Fitting a minibinder to a strand edge of RuvC

The exposed edge of a beta sheet poses a chemical problem with two parts. Its backbone offers hydrogen bonds that a binder can claim only by displacing water in the right geometry, and the surrounding side chains mix greasy surfaces with polar groups that need partners. The edge here belonged to RuvC from Mycobacteriaceae, a nuclease that cuts Holliday junctions in DNA, and the binder was a 63-residue miniprotein.

Target sequence: MIVAGIDPSLTSTGVAILEHGNPAYLHAVGHGGRDGASYDHRSRRIVSQCRTITGILATWTLDLAVIEGPAYAHANAYTHDGAGLWWGLYSALRARKIPTAVIAPKTRARWATGNGNADKKAVLAAVRTWWPNTTIRNHDIADALALATIGAHHHGDPMPFPTKPRHTLALEAIAWP

Starting binder: IDEDEIESNFFKGGKEYAVIDGVLYRIERDEKGEAKKILVKELPDNELDPAKTKKIVEEYSKK

Predicted structure:
């Protein structure tokens, strides 16, 4: 199976592709915003990510995309932009009829580490143990790679580690396409 | 090699490729796990798009 993991972020969207349970592509896409940016500049930042990500994803025949669901702790000046990016990416996937699952951040964390409240440092550490000879630059890539790994596991691809009962049980709440 | 400088990674034919500061490298690891980078191609701005970079990786990996 060819599975994409996507963790949307205005500053750094993690993108990972697994081919038959092995990493094929890892990228953190995006850049920081500027205080007082015009709506035109904010729009171009969002569109730039969407074009880059959908463009690279189109170079594979994806069997599944796994996108992390939105989880906003506090509304801020960019809450609207973050929602726009998320819907832009989700809508582009579905416009191409790519089967798409949405996974909550706590589900990703629990699946990767056994702890739904694990921080990004703990998730990064866990993901690096799965592919110790693969460069996994930062937590944004690690989160995307964890999402892709969950999707690959669901489809029965081989895992680089011995799976445990939690790797099946943690998926029961997910609406698979 | 400084892994924090890696912009993107591609994996093809059992080999790792990385874009660092606009340059595509192949990454090799020795028996100690230490990585070194081998120049593949300096990428002009119009080839920094990941879809185009992927094509370059695919062509190079056929060697």
């Amino acid at each position: 199976m060819i599975v994409a993991g996507i963790d949307p972020s205005l500053t750094s969207t993690g993108v990972a592709i697994l081919e038959h349970g092995n990493p094929a592509y890892l990228h953190a896409v995006g850049h920081g915003g500027r205080d007082g940016a015009s709506y035109d500049h904010r729009s171009r930042r969002i569109v730039s990510q969407c074009r880059t990500i959908t463009g690279i994803l189109a170079t594979w025949t994806l069997d599944l995309a796994v996108i992390e669901g939105p989880a906003y702790a506090h509304a801020n000046a960019y809450t609207h932009d973050g929602a726009g990016l998320w819907w832009g990416l989700y809508s582009a996937l579905r416009a191409r009829k790519i089967p798409t699952a949405v996974i909550a951040p706590k589900t990703r964390a629990r699946w990767a580490t056994g702890n739904g409240n694990a921080d990004k440092k703990a998730v990064l550490a866990a993901v690096r143990t799965w592919w110790p000879n693969t460069t996994i630059r930062n937590h944004d890539i690690a989160d995307a790679l964890a999402l892709a790994t969950i999707g690959a596991h669901h489809h029965g691809d081989p895992m680089p580690f011995p799976t445990k009962p939690r790797h099946t049980l943690a998926l029961e709440a997910i609406a698979w396409p | 090699i400084d892994e924090d400088e890696i912009e993107s990674n591609f994996f093809k034919g059992g080999k790792e490729y990385a874009v660092i500061d606009g340059v595509l490298y192949r990454i090799e690891r020795d028996e100690k796990g230490e990585a070194k980078k081998i120049l593949v191609k300096e990428l002009p701005d119009n080839e920094l798009d990941p879809a185009k970079t992927k094509k370059i990786v695919e062509e190079y990996s056929k060697k």

All structures and outcomes here were computed, with a model's assessment of the interface standing in for a binding experiment.

At the start, the binder's first strand ran alongside the target's, with Asn9 and Phe11 making backbone hydrogen bonds to the target's Leu26 and Ala24. On one side, the binder's Glu16 and Arg29 reached a target loop containing Asn133, Thr134 and Thr135. On the other, the binder's helix brought Pro50 and Lys54 against the target's Ile56 and its neighbors. A script chose the edits, applying each set to the best design so far, called the template.

1. S8V/P50A made the binder more likely to bind, by the model. Ser8, on the binder's first strand, had touched the target's His27, and valine reached Tyr25 as well. Valine suits a strand and offers a nonpolar surface to aromatic rings, which may have helped. In the binder's helix, Pro50 had rested against the target's Tyr25, His27, Thr52 and Ile56, whereas alanine kept only Ile56. Elsewhere, the binder's Glu16 added a hydrogen bond to the backbone of the target's Thr135, though a few other contacts faded. Neither edit could take the credit alone, and both entered the template.

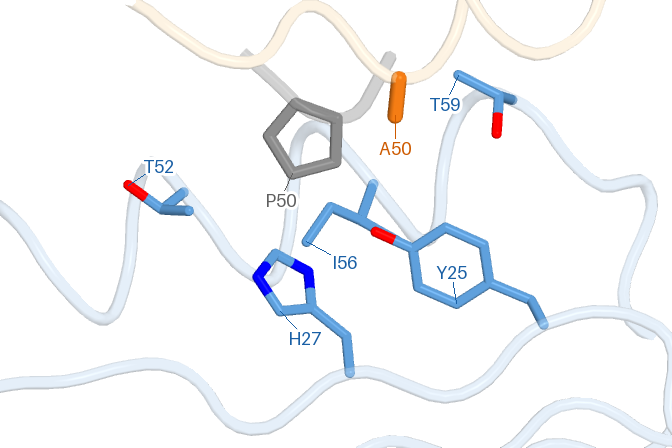
P50A beside the target's Tyr25, His27, Thr52, Ile56 and Thr59, with the old side chain in gray, the new one in orange and target residues in blue. These views use one predicted model apiece and draw its polar contacts as dashes; the text follows the consensus of the predictions, so the two can differ.

2. E7Q/E16T brought a large predicted loss. Position 7 stayed at the fringe, only grazing the target with either side chain. Glu16, on the binder's second strand, had hydrogen-bonded to both the side chain and backbone of the target's Thr135, but threonine made no lasting contact. The binder's Arg29 also stopped resting against the target's Asn133. Threonine is shorter and uncharged, so a failure to reach the loop was a plausible cause.

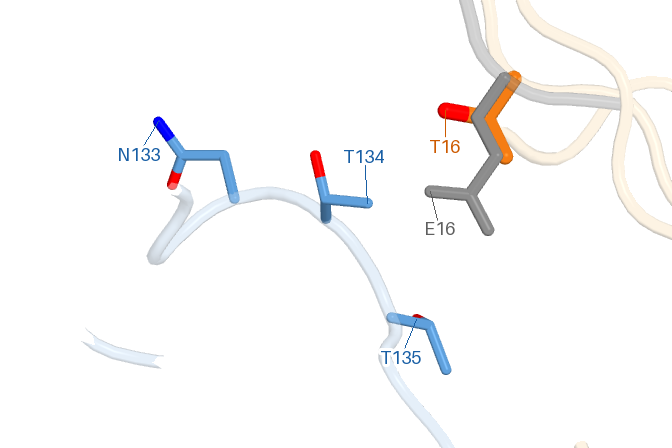
E16T with the target's Asn133, Thr134 and Thr135.

3. With E3S/E7K, predicted binding was much weaker. Glu3, in the binder's opening loop, had leaned on the target's Thr135, and serine let that contact go. Lys7 gained a backbone hydrogen bond to the target's Ala28, while the binder's Leu48 met the target's His27. The contacts did not explain so large a drop, although the removal of two negative charges may have played a part.

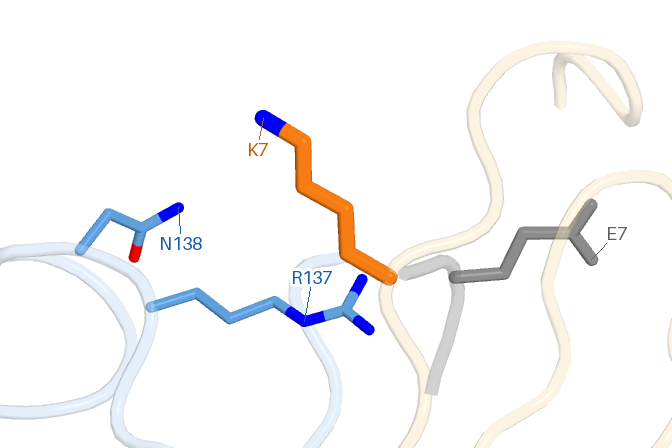
E7K with the target's Arg137 and Asn138.

4. F11D/E16D left the binder far less likely to bind, by the model, which could not place it reliably. The ring of Phe11 had nestled among the target's Pro23, Ala24, Leu26 and Thr134. Aspartate would put a charge into that largely nonpolar patch, where shedding water is costly. At position 16, aspartate kept the charge of glutamate but shortened its reach toward the target's Thr135. Either edit could have done the damage.

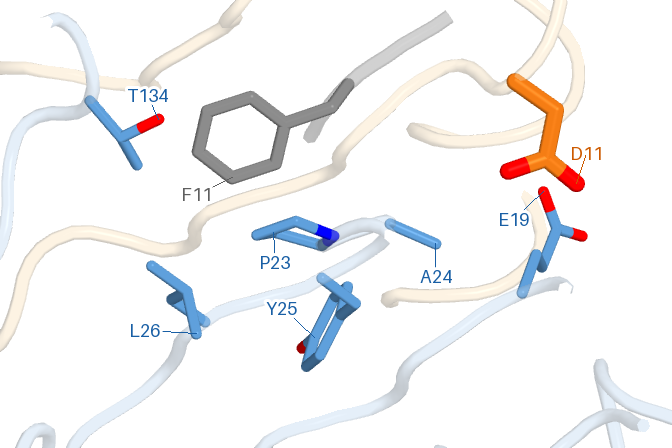
F11D laid onto the earlier design's pose, with the target's Glu19, Pro23, Ala24, Tyr25, Leu26 and Thr134.

5. F11I/E16Y also produced a large predicted loss, with no dependable arrangement of the two chains. Isoleucine kept position 11 hydrophobic, but its branched shape might cover the patch around the target's Leu26 less well than a flat ring. Tyrosine at 16 replaced the carboxylate that had engaged the target's Thr135 with a bulky, neutral group.

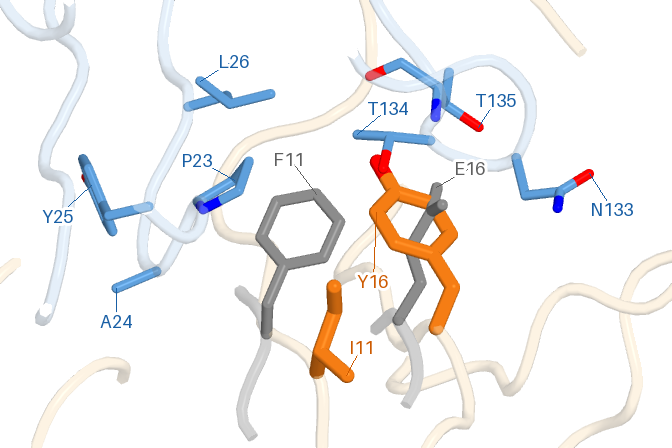
F11I/E16Y laid onto the earlier design's pose, with the target's Pro23 to Leu26 and Asn133 to Thr135.

6. Predicted binding became much weaker with N9Y/F10T, and the binder's position was uncertain. Asn9 had paired with the target's Leu26 through its backbone, something tyrosine could in principle still do. Phe10 had lain against the target's Tyr25, and threonine offers much less surface to an aromatic neighbor. That was a possible cause, though the paired edits left the question open.

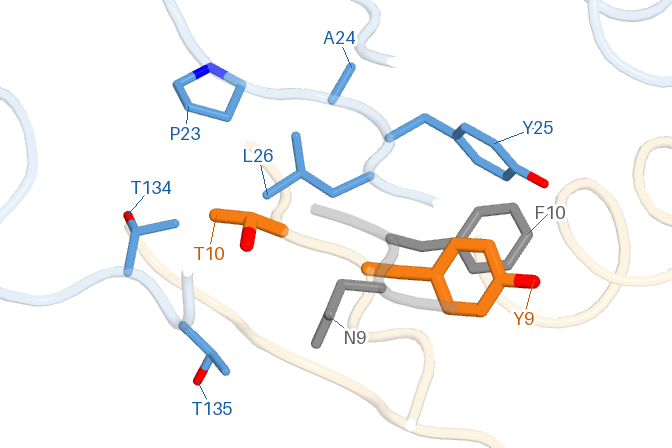
N9Y/F10T laid onto the earlier design's pose, with the target's Pro23 to Leu26, Thr134 and Thr135.

7. I1L/T53I gave a predicted gain. Neither position, one at the binder's N terminus and the other in its helix, held a steady contact with the target before or after. The visible change was that the binder's Phe10 now touched the target's Trp60. Isoleucine is generally more comfortable in a helix than threonine, so the effect may have come through the binder's own fold, but the contacts could not establish that. Both edits were carried forward.

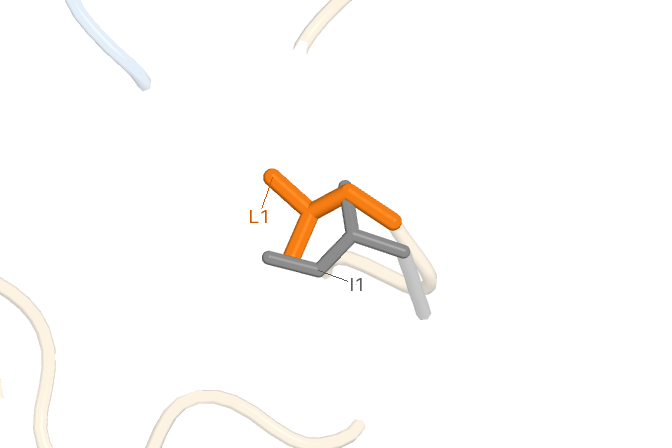
I1L, with no target residue near enough to be drawn.

8. E7G/F10H/F11Y was much less likely to bind, by the model, and no trustworthy complex emerged. All the edits fell on the strand that paired with the target. Glycine at the peripheral position 7 could have loosened that strand. Histidine offered the target's Tyr25 and Trp60 a smaller, more polar ring than Phe10 had, and Tyr11 added a hydroxyl to the ring that had sat by the target's Leu26. Their separate effects were unknown.

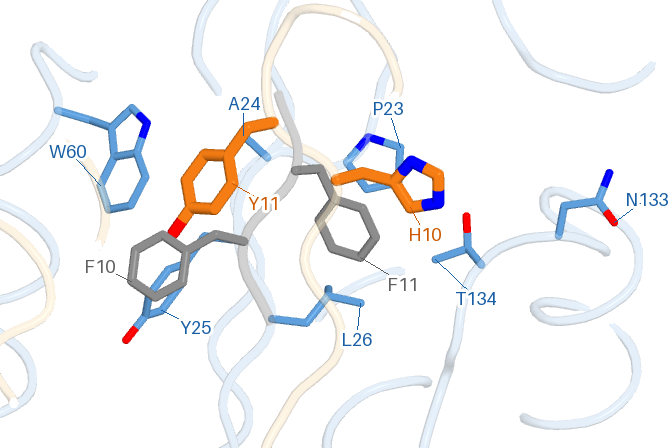
F10H/F11Y laid onto the earlier design's pose, with the target's Pro23 to Leu26, Trp60, Asn133 and Thr134.

9. For F10M/E16L/R29N, the result was a large predicted loss and an unresolved binding position. Methionine exchanged the ring facing the target's Tyr25 and Trp60 for a flexible chain. Leucine at 16 could not form the side-chain hydrogen bonds that glutamate had made to the target's Thr135. Arg29, on the binder's third strand, had hydrogen-bonded to both Asn133 and Thr135 of the target, and asparagine was probably too short to do the same.

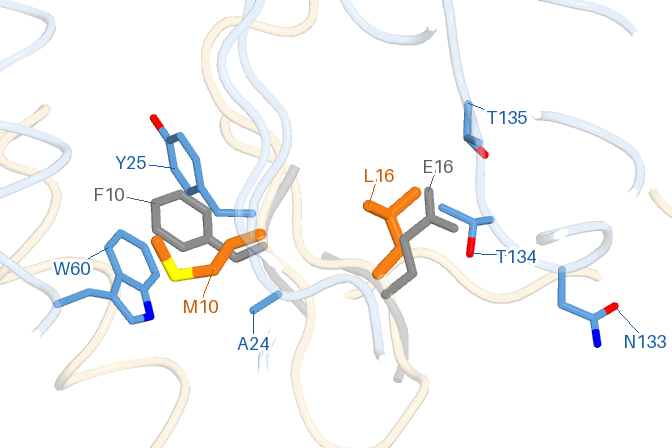
F10M/E16L with the target's Ala24, Tyr25, Trp60 and Asn133 to Thr135.

10. N9E/K62A made predicted binding weaker. Glu9 preserved the backbone hydrogen bond to the target's Leu26 and added side-chain contact with Leu26 and Thr135. The binder's Ile6 also touched the target's Thr135, while position 62, near the end of the binder's helix, stayed clear of the target. These added contacts did not account for the loss. One possibility was that a new carboxylate sat poorly beside a loop already engaged by the binder's Glu16.

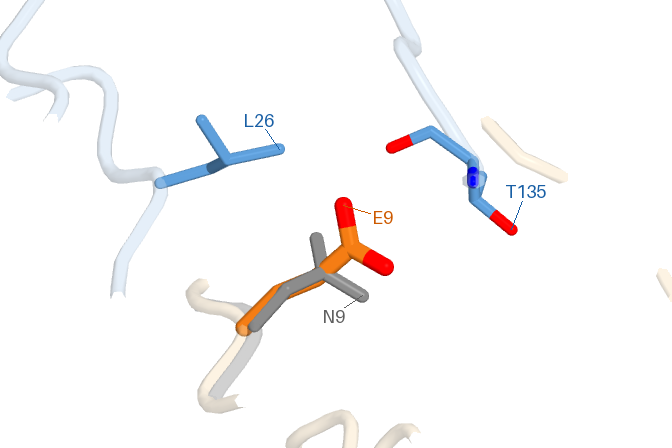
N9E with the target's Leu26 and Thr135.

11. N9E/I38V was likewise less likely to bind, by the model. Position 38, on the binder's fourth strand, had no steady target contact in either form. Glu9 again kept the strand pairing and touched the target's Thr135, but the binder's Glu16 no longer lay as closely against that threonine. Scattered new contacts from the binder's Glu3, Ile6 and Phe10 did not compensate. A repeat loss with a different companion edit cast suspicion on N9E.

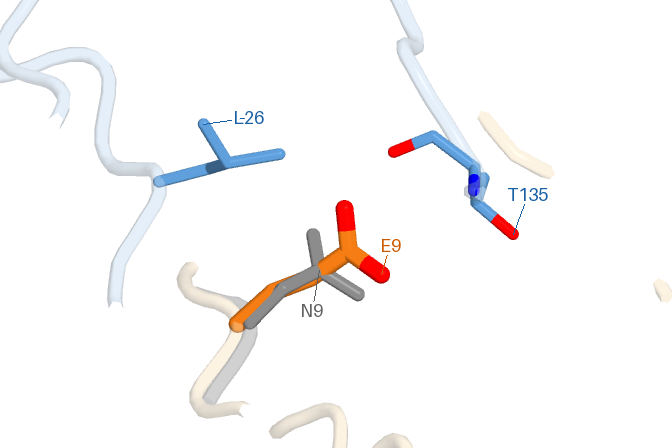
N9E beside the target's Leu26 and Thr135.

12. E3A/N9P/F11L led to a large predicted loss, leaving the model unsure where the binder belonged. Proline lacks a backbone NH and fits poorly in a paired strand, so it probably disturbed the link that Asn9 had made to the target's Leu26. The design also traded the ring of Phe11 for a smaller aliphatic group and cut back the Glu3 side chain that had touched the target's Thr135.

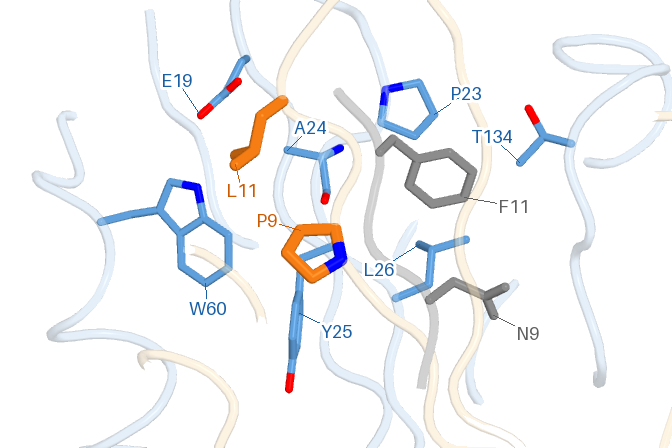
N9P/F11L laid onto the earlier design's pose, with the target's Glu19, Pro23 to Leu26, Trp60 and Thr134.

13. With D4S/E5K/K63Q, predicted binding was stronger. Position 4 only brushed the target's Arg137, as aspartate or as serine, and positions 5 and 63 made no sustained contact. The binder's Ala50 gained contact with the target's Tyr25, while its Phe10 lost touch with the target's Trp60. The edits made the binder's opening loop less acidic, but the contacts offered no clear reason for the gain. This design became the template.

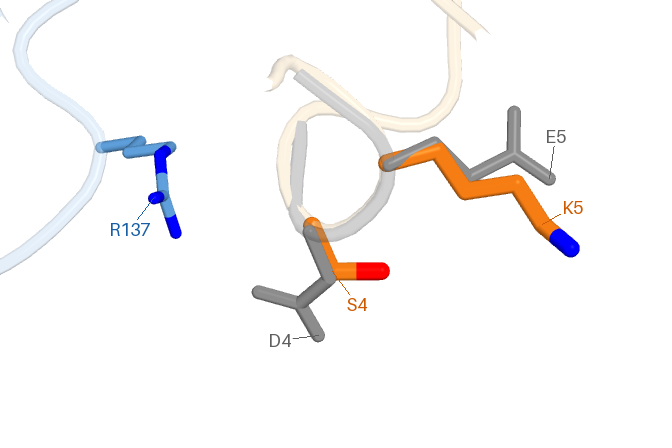
D4S/E5K with the target's Arg137.

14. N9E/L48K left the binder far less likely to bind, by the model, with no reliable placement on the target. Glutamate again replaced the asparagine that paired with the target's Leu26. Leu48, in the loop before the binder's helix, had no steady target contact in the template. The drop exceeded those of the earlier N9E designs, so Lys48 may have unsettled the binder itself, although the template had also changed.

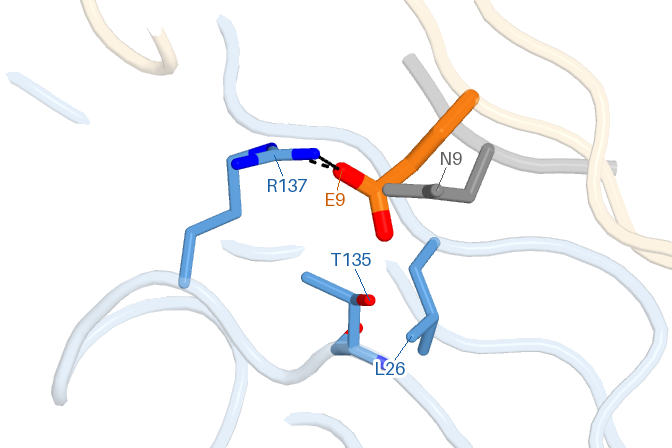
N9E with the target's Leu26, Thr135 and Arg137.

15. N9Y/F11I/A50T came out as a predicted loss. The backbone pairing survived, and Tyr9 spread over the target's Leu26, Thr134 and Thr135, hydrogen-bonding to the backbone of Thr135. Ile11 still touched the target's Pro23 and Thr134 but gave up side-chain contact with Ala24 and Leu26. Thr50 added the target's Trp60 to the neighbors that alanine had. Meanwhile, the binder's Val8, Glu16 and Arg29 each lost some contact. The new interactions apparently did not repay those given up.

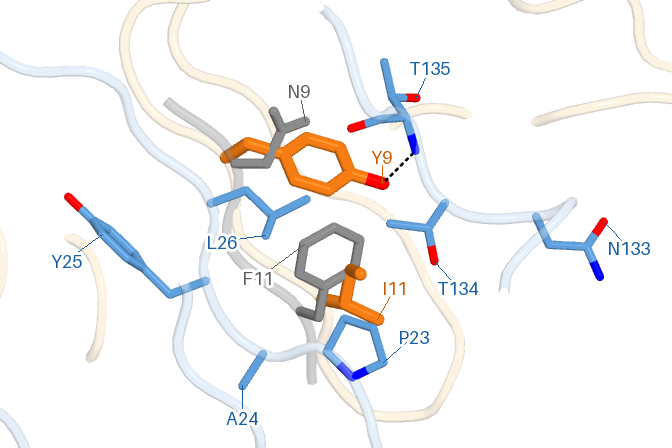
N9Y/F11I with the target's Pro23 to Leu26 and Asn133 to Thr135.

16. E16I/A51N made predicted binding much weaker. Isoleucine forfeited the hydrogen bonds from Glu16 to the target's Thr135 and merely skimmed Asn133 and Thr134. In the binder's helix, position 51 went from grazing the target's Thr59 to making a backbone hydrogen bond with it. The binder's Glu3 and Glu7 also found hydrogen bonds, to the target's Thr135 and Arg137 respectively. These seemed poor substitutes for the carboxylate at 16.

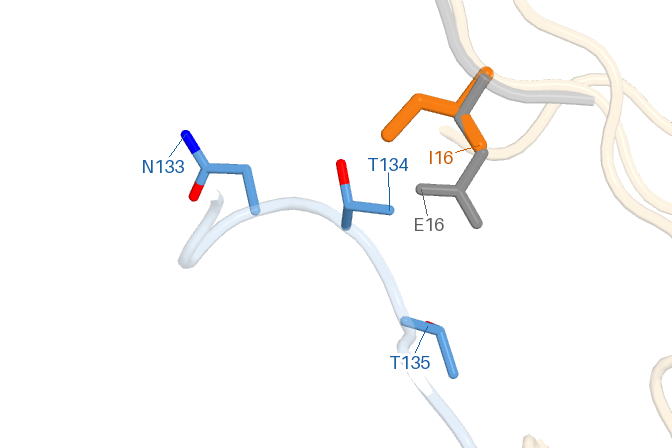
E16I with the target's Asn133, Thr134 and Thr135.

17. A large predicted loss followed E16G/R29Q. Glycine left position 16 without a lasting contact. Gln29 only just reached the target's Asn133 and lacked the hydrogen bond that arginine had made to Thr135. The binder's Ile6 came against that threonine, but a nonpolar side chain could not supply the missing hydrogen bonds. Losing both polar links to the loop was the likely explanation.

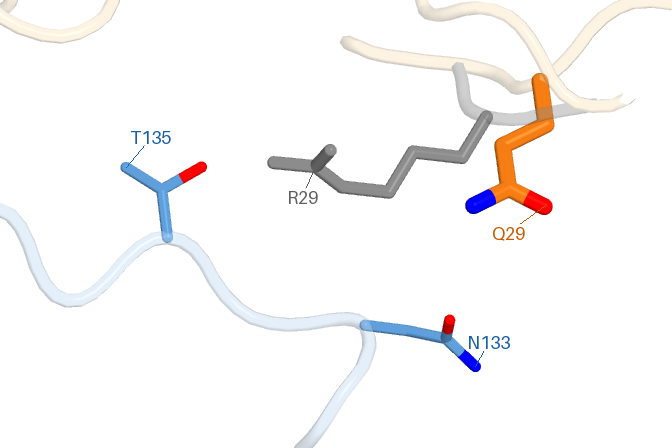
R29Q with the target's Asn133 and Thr135.

18. F11E/A51V was far less likely to bind, by the model, and yielded no convincing docked structure. Ala51 had been only a marginal neighbor of the target's Thr59, whereas Phe11 had covered the patch formed by the target's Pro23, Ala24, Leu26 and Thr134. As with aspartate earlier, a carboxylate in place of that ring was the stronger suspect, though valine might also have strained the helix.

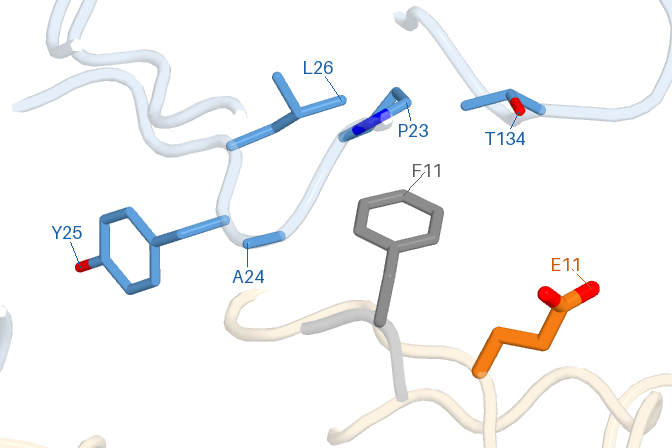
F11E laid onto the earlier design's pose, with the target's Pro23 to Leu26 and Thr134.

19. F11Y/R29Y resulted in much weaker predicted binding. Tyr11 kept the contacts of phenylalanine and added a hydrogen bond to the backbone of the target's Thr135. Tyr29 still hydrogen-bonded to Thr135 but no longer rested against the target's Asn133. The unedited Glu16 of the binder lost both its close contact with Thr135 and its bond to that residue's backbone. The tyrosines may have displaced it, with Tyr11 competing for the same stretch of backbone.

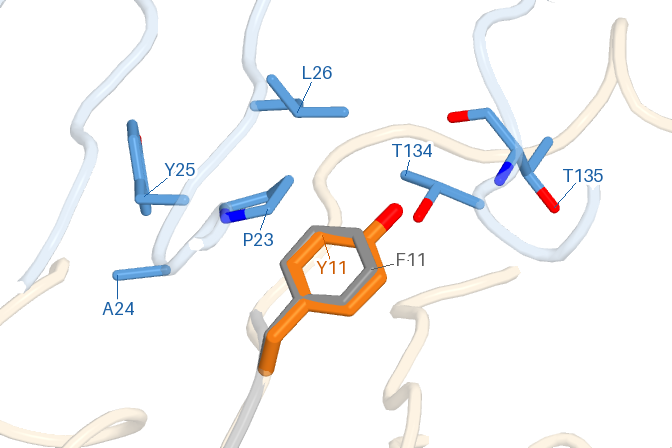
F11Y with the target's Pro23 to Leu26, Thr134 and Thr135.

The best design overall was design 13, which combined I1L/D4S/E5K/S8V/P50A/T53I/K63Q. It was far more likely to bind than the starting binder, by the model, and its interface was predicted with confidence.

Final binder: LDESKIEVNFFKGGKEYAVIDGVLYRIERDEKGEAKKILVKELPDNELDAAKIKKIVEEYSKQ

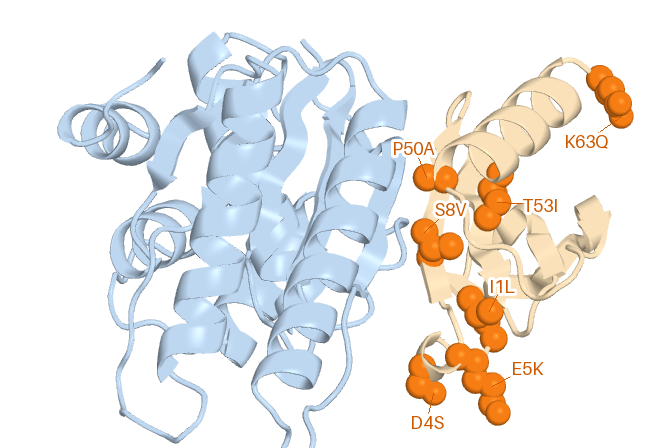
The whole final complex, with the target in pale blue, the binder in pale orange and side chains that differ from the start as orange spheres.

For this target, the predictions favored a binder strand paired with the target's Ala24 and Leu26 through positions 11 and 9. They favored phenylalanine at 11 for the patch around the target's Pro23, Leu26 and Thr134, another phenylalanine at 10 against Tyr25, and a modest, neutral asparagine at 9. The target's Thr135 was best served by long polar side chains, glutamate at 16 and arginine at 29. Valine at 8 suited the target's Tyr25 and His27, while a small Ala50 and a long Lys54 in the binder's helix covered the target's Ile56, Thr59 and Trp60 between them.

The predictions disfavored designs with an acid at 11, a smaller or more polar residue at 10, glutamate, proline or tyrosine at 9, or any tested replacement of Glu16 or Arg29. Because edits always came in groups, these patterns were firmer than the verdict on any single substitution. Extra contacts around the target's Thr135 did not reliably help, and every predicted gain left the binder's Asn9, Phe10, Phe11, Glu16 and Arg29 in place.